User: How can a small helical binder cover a site that mixes exposed tryptophans and small alanines with histidines and charged side chains? The target is a DinB-like domain-containing protein from Deinococcus.

Target sequence: MTGEDLALLLDESARDDEASLGAALHRAEGQVPPRVAWLVTHLSVVKREYWTALHAVLDTPLPAPELNLSALCEWEGRTVRTLSAAQLEQTLSHAGRTLTVAALLRLNARHTVWHAGQIAALSNGPRWA

Starting minibinder: SEREEELEEAVEDFRPYLEVFKRLSGNISDEEESLALEAFAKFMFEDDDDDFFFIFADFLFFLLLL

Structure prediction before any mutation:
Amino acid sequence: MTGEDLALLLDESARDDEASLGAALHRAEGQVPPRVAWLVTHLSVVKREYWTALHAVLDTPLPAPELNLSALCEWEGRTVRTLSAAQLEQTLSHAGRTLTVAALLRLNARHTVWHAGQIAALSNGPRWA
Amino acid sequence: SEREEELEEAVEDFRPYLEVFKRLSGNISDEEESLALEAFAKFMFEDDDDDFFFIFADFLFFLLLL
């Protein structure tokens, strides 16, 4: 698995699939319910936690603090593409488990899609707002 | 009931995302998929005041399990 393979997974989760974060947020366009706003913030916080953890083991760059979620997702794709196979095989501790860097980045993509689905469901009418 | 109907509609909105989640997770078992849908249902019915911390713990546990 390469940095390009992982970047494609992150791009798919963020915008390149009909069931992506971008697609879900488009449904919420115009009025953002409080629970959707919470999820957007949560995704940003958790993604930054992943890159802080990666920085500690790989000395990778940290994303600029002013990036919104969309820009953060784009930054992630560009940054993952720079990682070598050796870097992707390195390990770190996350939430009490030992993961490879590659596994953490796959988790990043899964986490994005999971919450994108929640956003899509919350945006399908006022019954969930 | 109205609540059951609303949940069924929410599940159908979520399902395409669950399919992508499954693809990104590799092959998941029927039990794991059932747990995912249960976690989704709990999220949809929770409000911020009652089980916020528990919802967070479920999310992390579920995501790390897969």

Expert: It has to bury nonpolar surface without stranding polar groups. Here the binder's first helix lies along target V113, W114 and G117, its second covers target A121 and L122, and its third reaches target W38. Every structure and outcome we discuss is a computed prediction, with no experiment behind it.

User: What happens with E9L, D13S, P16D and F21M in the binder?

Expert: The variant ranks much lower. In the first helix, L9 cannot keep the salt bridge to target R127, S13 loses the hydrogen bond to target N124, and M21 leaves target R110. The pose also shifts, so blame is hard to assign.

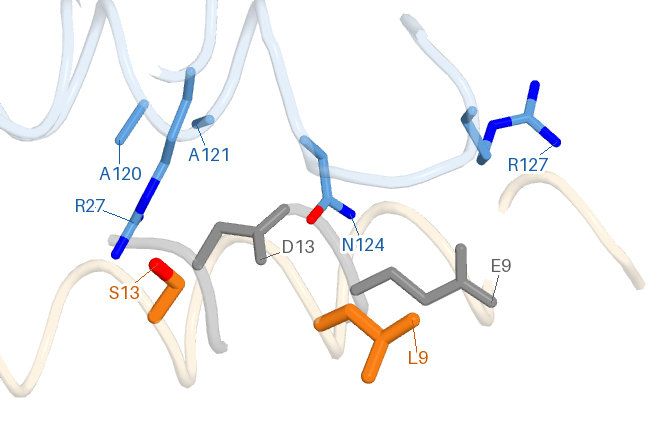
D13S and E9L near target N124 and R127, with old side chains gray, new ones orange and target residues blue. These views use one predicted model apiece and draw its polar contacts as dashes; the description keeps to bonds found in a majority of the models.

User: And F14I, F43Y, F59L and L66F?

Expert: These also rank far lower. Binder I14 no longer reaches target W114, and Y43 slips off target Q118 and L122. Both changes uncover surface that a phenylalanine was shielding.

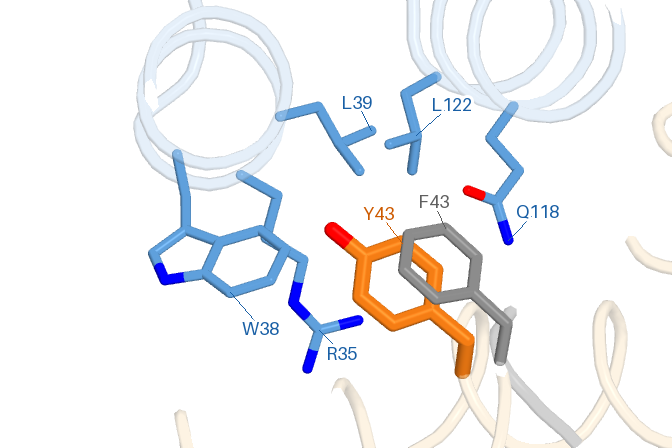
F43Y with target R35, Q118 and L122.

User: What about F14T, Y17I, F43W and M44Y?

Expert: The ranking falls steeply. All four replace large interface side chains, but no reliable pose emerges, so contacts cannot say which matters.

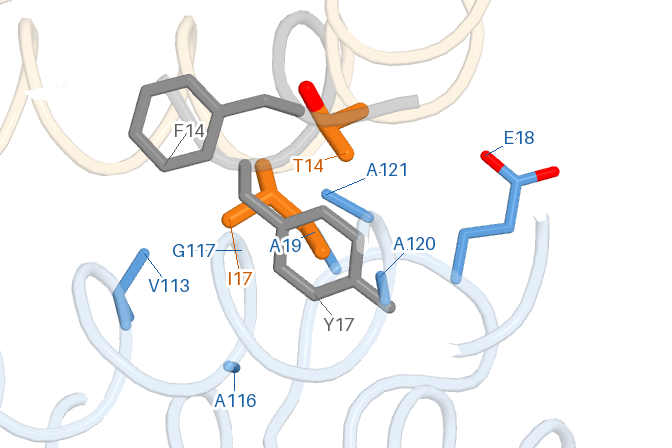
Y17I and F14T with target V113, G117 and A120.

User: How do V20T, F59L, L64F and L66I fare?

Expert: They rank about level with the parent sequence. Threonine, similar in shape to valine, still meets target V113, and the other three positions have little target contact to lose.

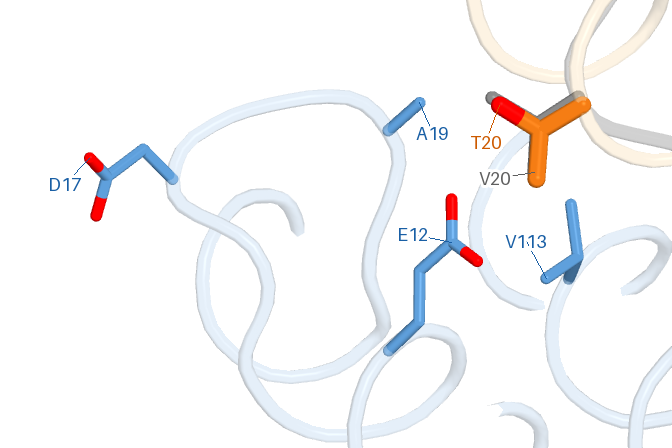
V20T with target A19 and V113.

User: What of A10G, P16K, L24F and F52Y?

Expert: This variant ranks much lower. Binder G10 lacks the methyl that touches target W128, and Y52 leaves target W38. F24 adds contacts with target E12, S13 and V113, but the set still loses.

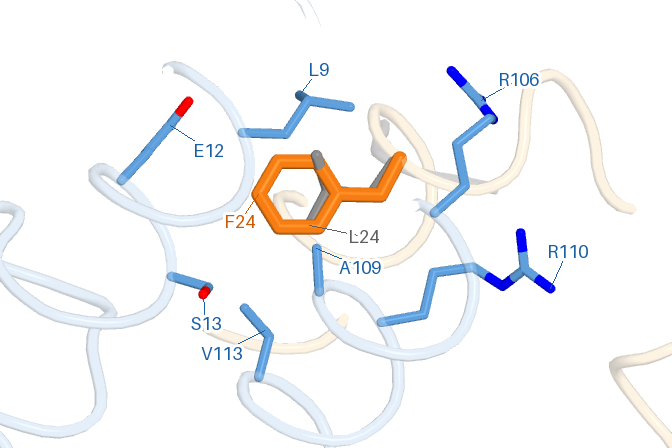
L24F with target E12, S13, R110 and V113.

User: And A36M, M44S, F59V and L66Y?

Expert: Far lower, with a shifted pose. Binder M44 nestles against target A121, L122 and W128, whereas serine keeps only a backbone hydrogen bond to target R35. Vacating that nonpolar patch is a likely cost.

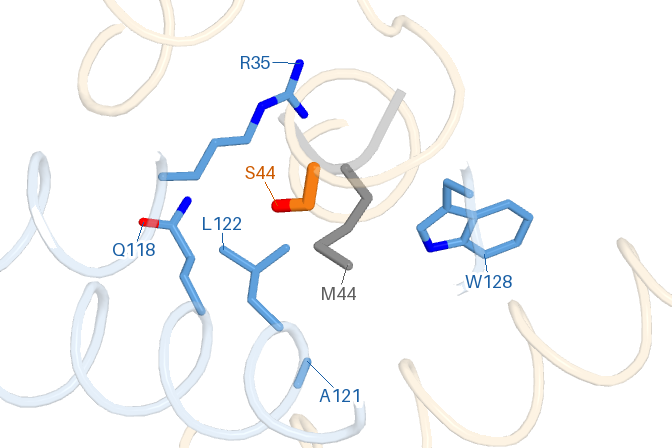
M44S with target A121, L122 and W128.

User: What do D13V, L24I, F56V and L65S do?

Expert: They rank higher, and this variant becomes the parent sequence. Binder V13 trades a hydrogen bond for added nonpolar contact with target A120, while I24 stays against target A109 and R110. V56 meets target W38 and H42, and binder F52 and F53 gain contacts nearby. The smaller residue may let the third helix settle closer, though no mutation is isolated.

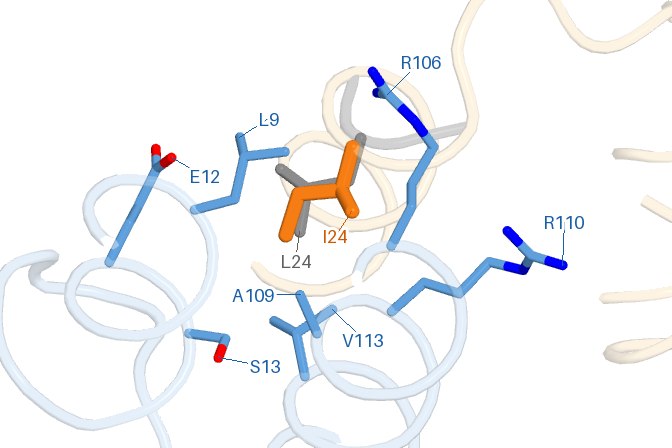
L24I with target L9, A109 and R110.

User: From there, what about A36I, F40V, M44L and E46Y?

Expert: The variant ranks well below its parent sequence. In the second helix, V40 moves from target A121 to W114, and L44 loses target L122. Branched leucine may fit less well than flexible methionine.

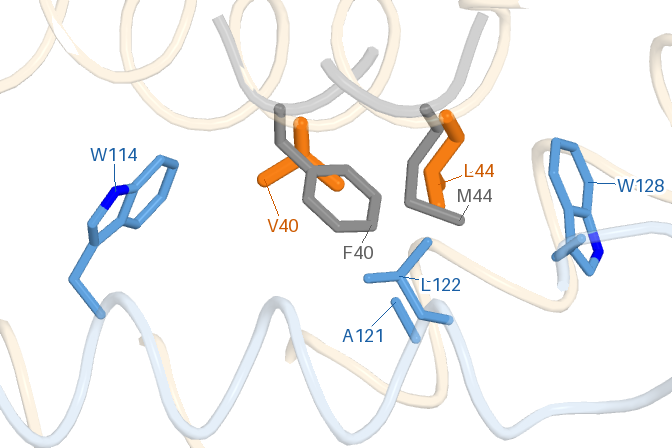
M44L and F40V with target W114, A121 and L122.

User: And E6R, A10G, F14M and V56L?

Expert: It ranks lower. Binder R6 replaces a salt-bridge partner of target R127 with a like charge, and G10 again loses target W128. M14 and L56 keep their contacts, which points toward the first two mutations.

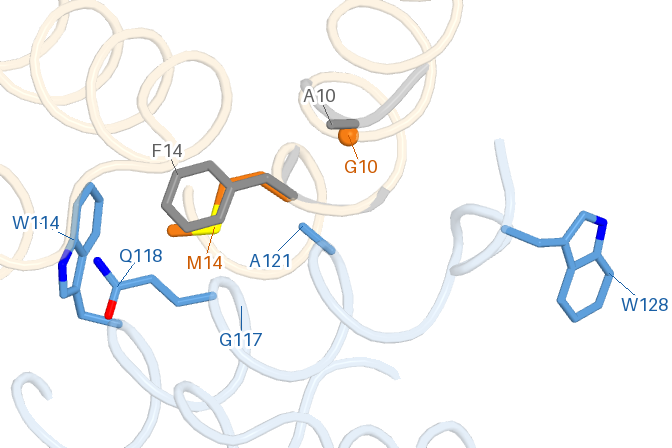
F14M and A10G with target W114, G117 and W128.

User: How about V20K, E46A, L60D and L64A?

Expert: This one ranks higher and takes over as the parent sequence. Binder K20 forms a salt bridge with target D16 and hydrogen bonds to the backbone of target E12, E18 and A19. D60 replaces a nonpolar contact with hydrogen bonds to target H42, H111 and H115, whose imidazole rings suit a carboxylate. Either could contribute, while A46 simply keeps its backbone bond to target R35.

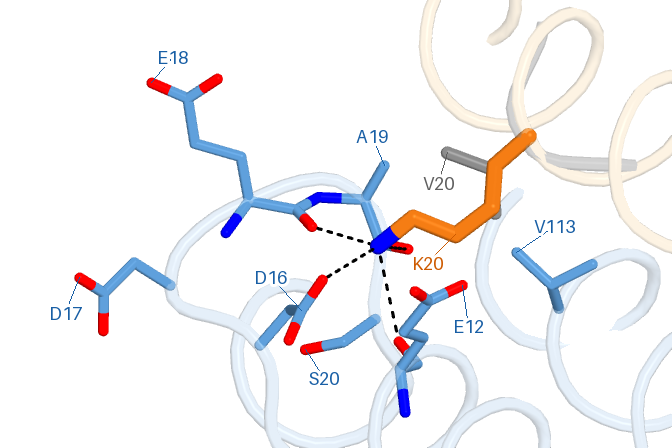
V20K with target E12, D16, E18 and A19.

User: What follows from V13T, K20L, F40M and D60S?

Expert: A much lower ranking. Binder L20 cannot make lysine's polar bonds, S60 loses the target histidines, and M40 only brushes target A121. A hydrogen bond from T13 to target N124 does not compensate.

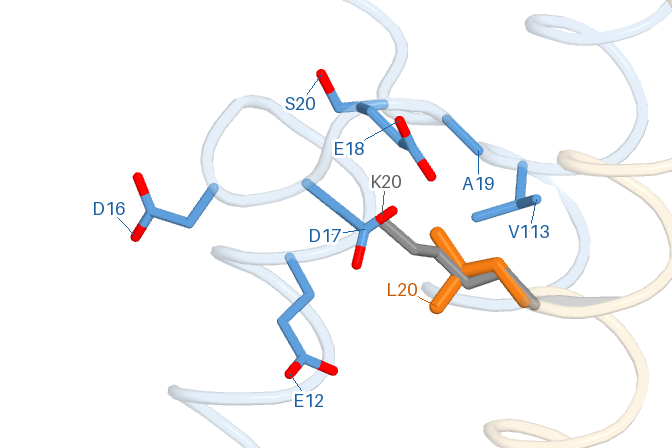
K20L with target D16, A19 and V113.

User: And E6D, K20A, F45L and F61R?

Expert: The ranking is essentially unchanged. Binder D6 pairs with target R127, while L45 and R61 lose their contacts. A20 gives up the whole lysine network, suggesting that it is dispensable and that D60 may matter more.

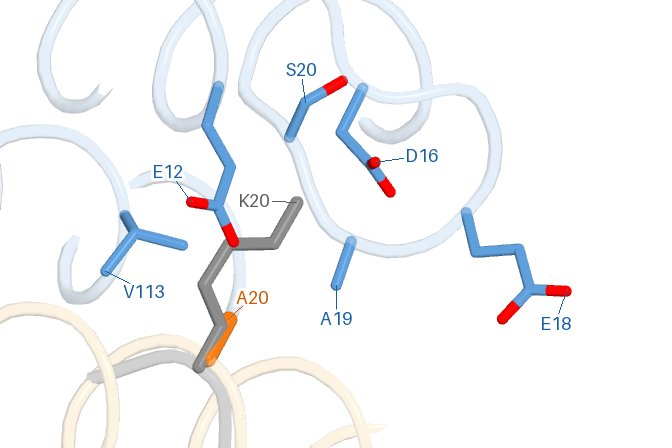
K20A with target E12, D16 and A19.

User: What about E6D, F21G, I24Y and D47Y?

Expert: The variant ranks far lower and adopts a different pose. Binder positions 6, 21 and 24 all leave the target, while Y47 meets target E12 and D16. Glycine removes the ring that covers target R110, V113 and W114, and may also loosen the helix.

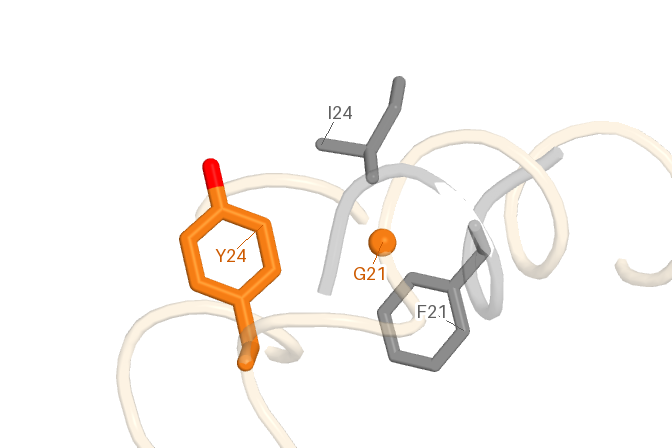
I24Y and F21G, with the old binder laid onto the new pose.

User: And A10G, Y17I, K20R and F53L?

Expert: Much lower again. Binder R20 keeps the salt bridge and L53 still touches target W38. However, I17 falls short of target S20, A24 and A120, and G10 loses target W128, making these the likelier causes.

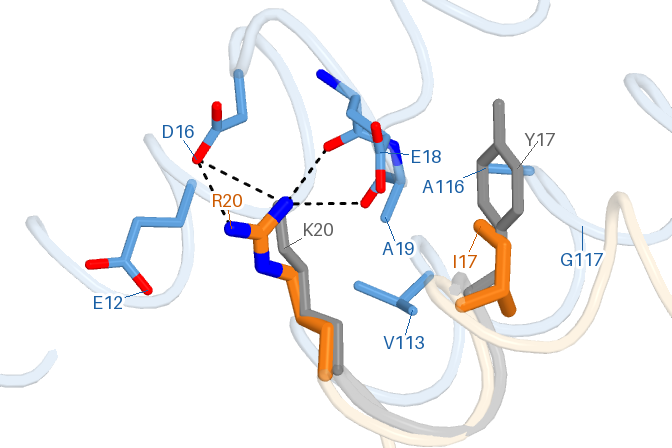
Y17I and K20R with target D16, A19 and V113.

User: How do K20E, F53N, F61W and L66Q compare?

Expert: They rank lower. Binder E20 puts negative charge beside target E12, and repulsion could explain why it fares worse than alanine. W61 and Q66 also lose contact, while N53 hydrogen bonds to target W38.

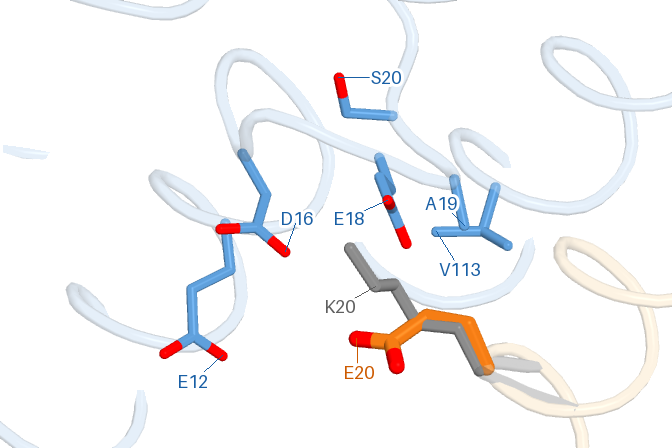
K20E with target E12 and D16.

User: What of L7V, F21M, F53H and L66K?

Expert: These rank far below the parent sequence. Binder M21 keeps target R110 and W114 but loses V113, perhaps for want of a broad ring. H53 holds on to target W38, though K66 barely reaches target R110.

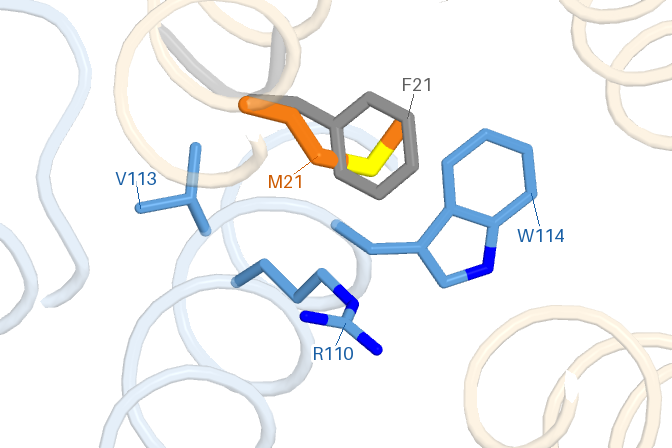
F21M with target R110, V113 and W114.

User: And E6W, P16S, A36I and M44K?

Expert: The ranking drops sharply. Binder K44 hydrogen bonds to the backbone of target A121 but abandons L122 and W128, and W6 also loses target W128. A charged tip seems poorly suited to methionine's greasy niche.

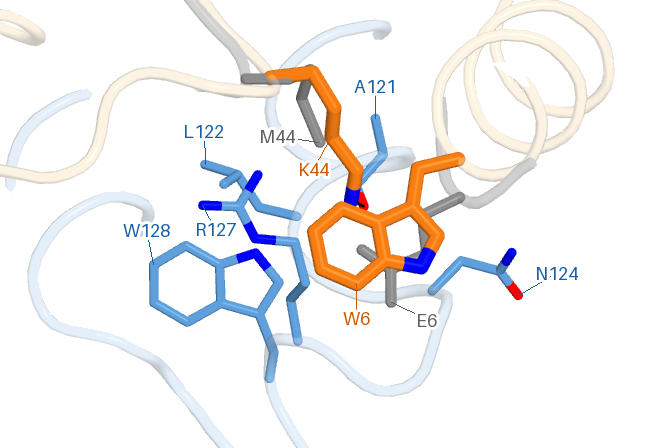
M44K and E6W with target A121, L122, R127 and W128.

User: What about Y17F, F43L, F45L and F53E?

Expert: It ranks about the same. Binder F17 keeps all of tyrosine's contacts, so the ring appears to matter more than the hydroxyl. L43 loses target L122 as binder F52 picks it up, and E53 hydrogen bonds to target W38.

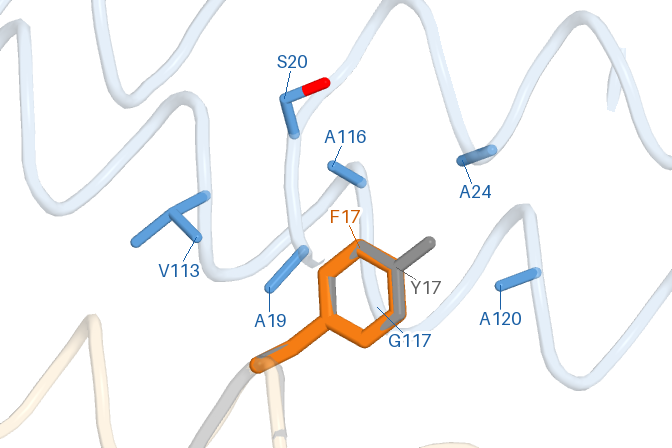
Y17F with target A19, V113, G117 and A120.

User: And I24F, D48E, D60S and A64L?

Expert: The variant ranks lower. Binder F24 spreads onto target L9, E12 and S13, but S60 again loses the histidines, and binder D49 loses its salt bridge to target R35. The polar losses may outweigh the extra surface.

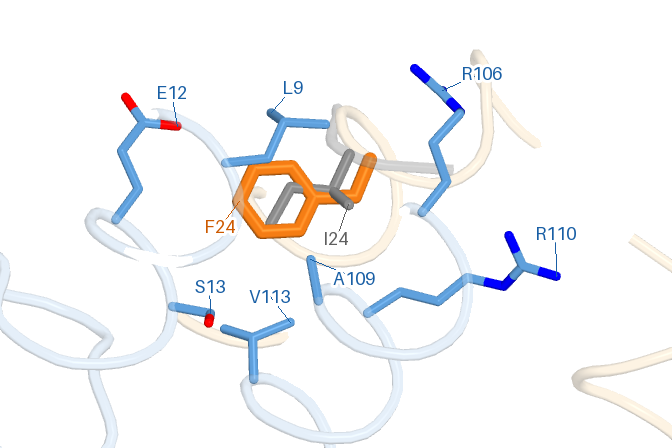
I24F with target L9, E12, S13 and R110.

User: Which design is best overall?

Expert: The one carrying D13V, L24I, F56V and L65S together with V20K, E46A, L60D and L64A. It ranks far higher than the start, with a confidently predicted interface.

Its sequence: SEREEELEEAVEVFRPYLEKFKRISGNISDEEESLALEAFAKFMFADDDDDFFFIVADFDFFLASL

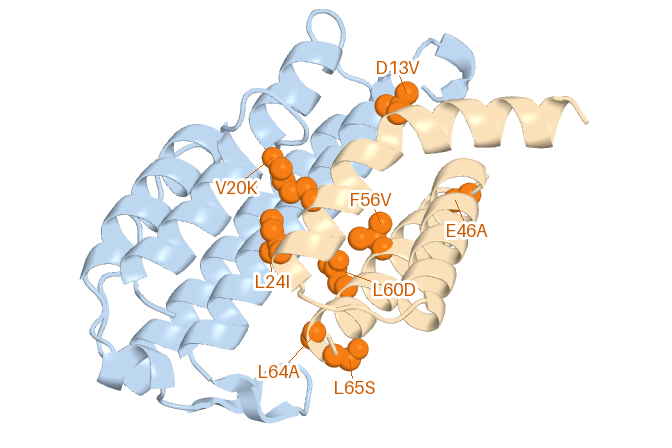
The final complex, with the target pale blue, the binder pale orange and side chains that differ from the start as orange spheres.

User: So what does this target want from a binder?

Expert: The predictions favor a nonpolar core with well-placed acids at its edges, although grouped mutations make each assignment an inference. In the binder, that means aromatic rings at 14, 17 and 21 over the target helix from R110 to A120, with F40 and M44 by target A121 and A10 against target W128. Compact branched residues suit binder positions 13, 24 and 56. Aspartate at 60 suits the target histidines, and acids at 6 and 9 suit target R127.

Binder positions 45, 53 and 61 look more tolerant, and 20 accepts lysine or alanine. The predictions argue against an acid at 20, glycine at 10, serine at 60, replacing M44, or removing the rings at 14, 17 and 21.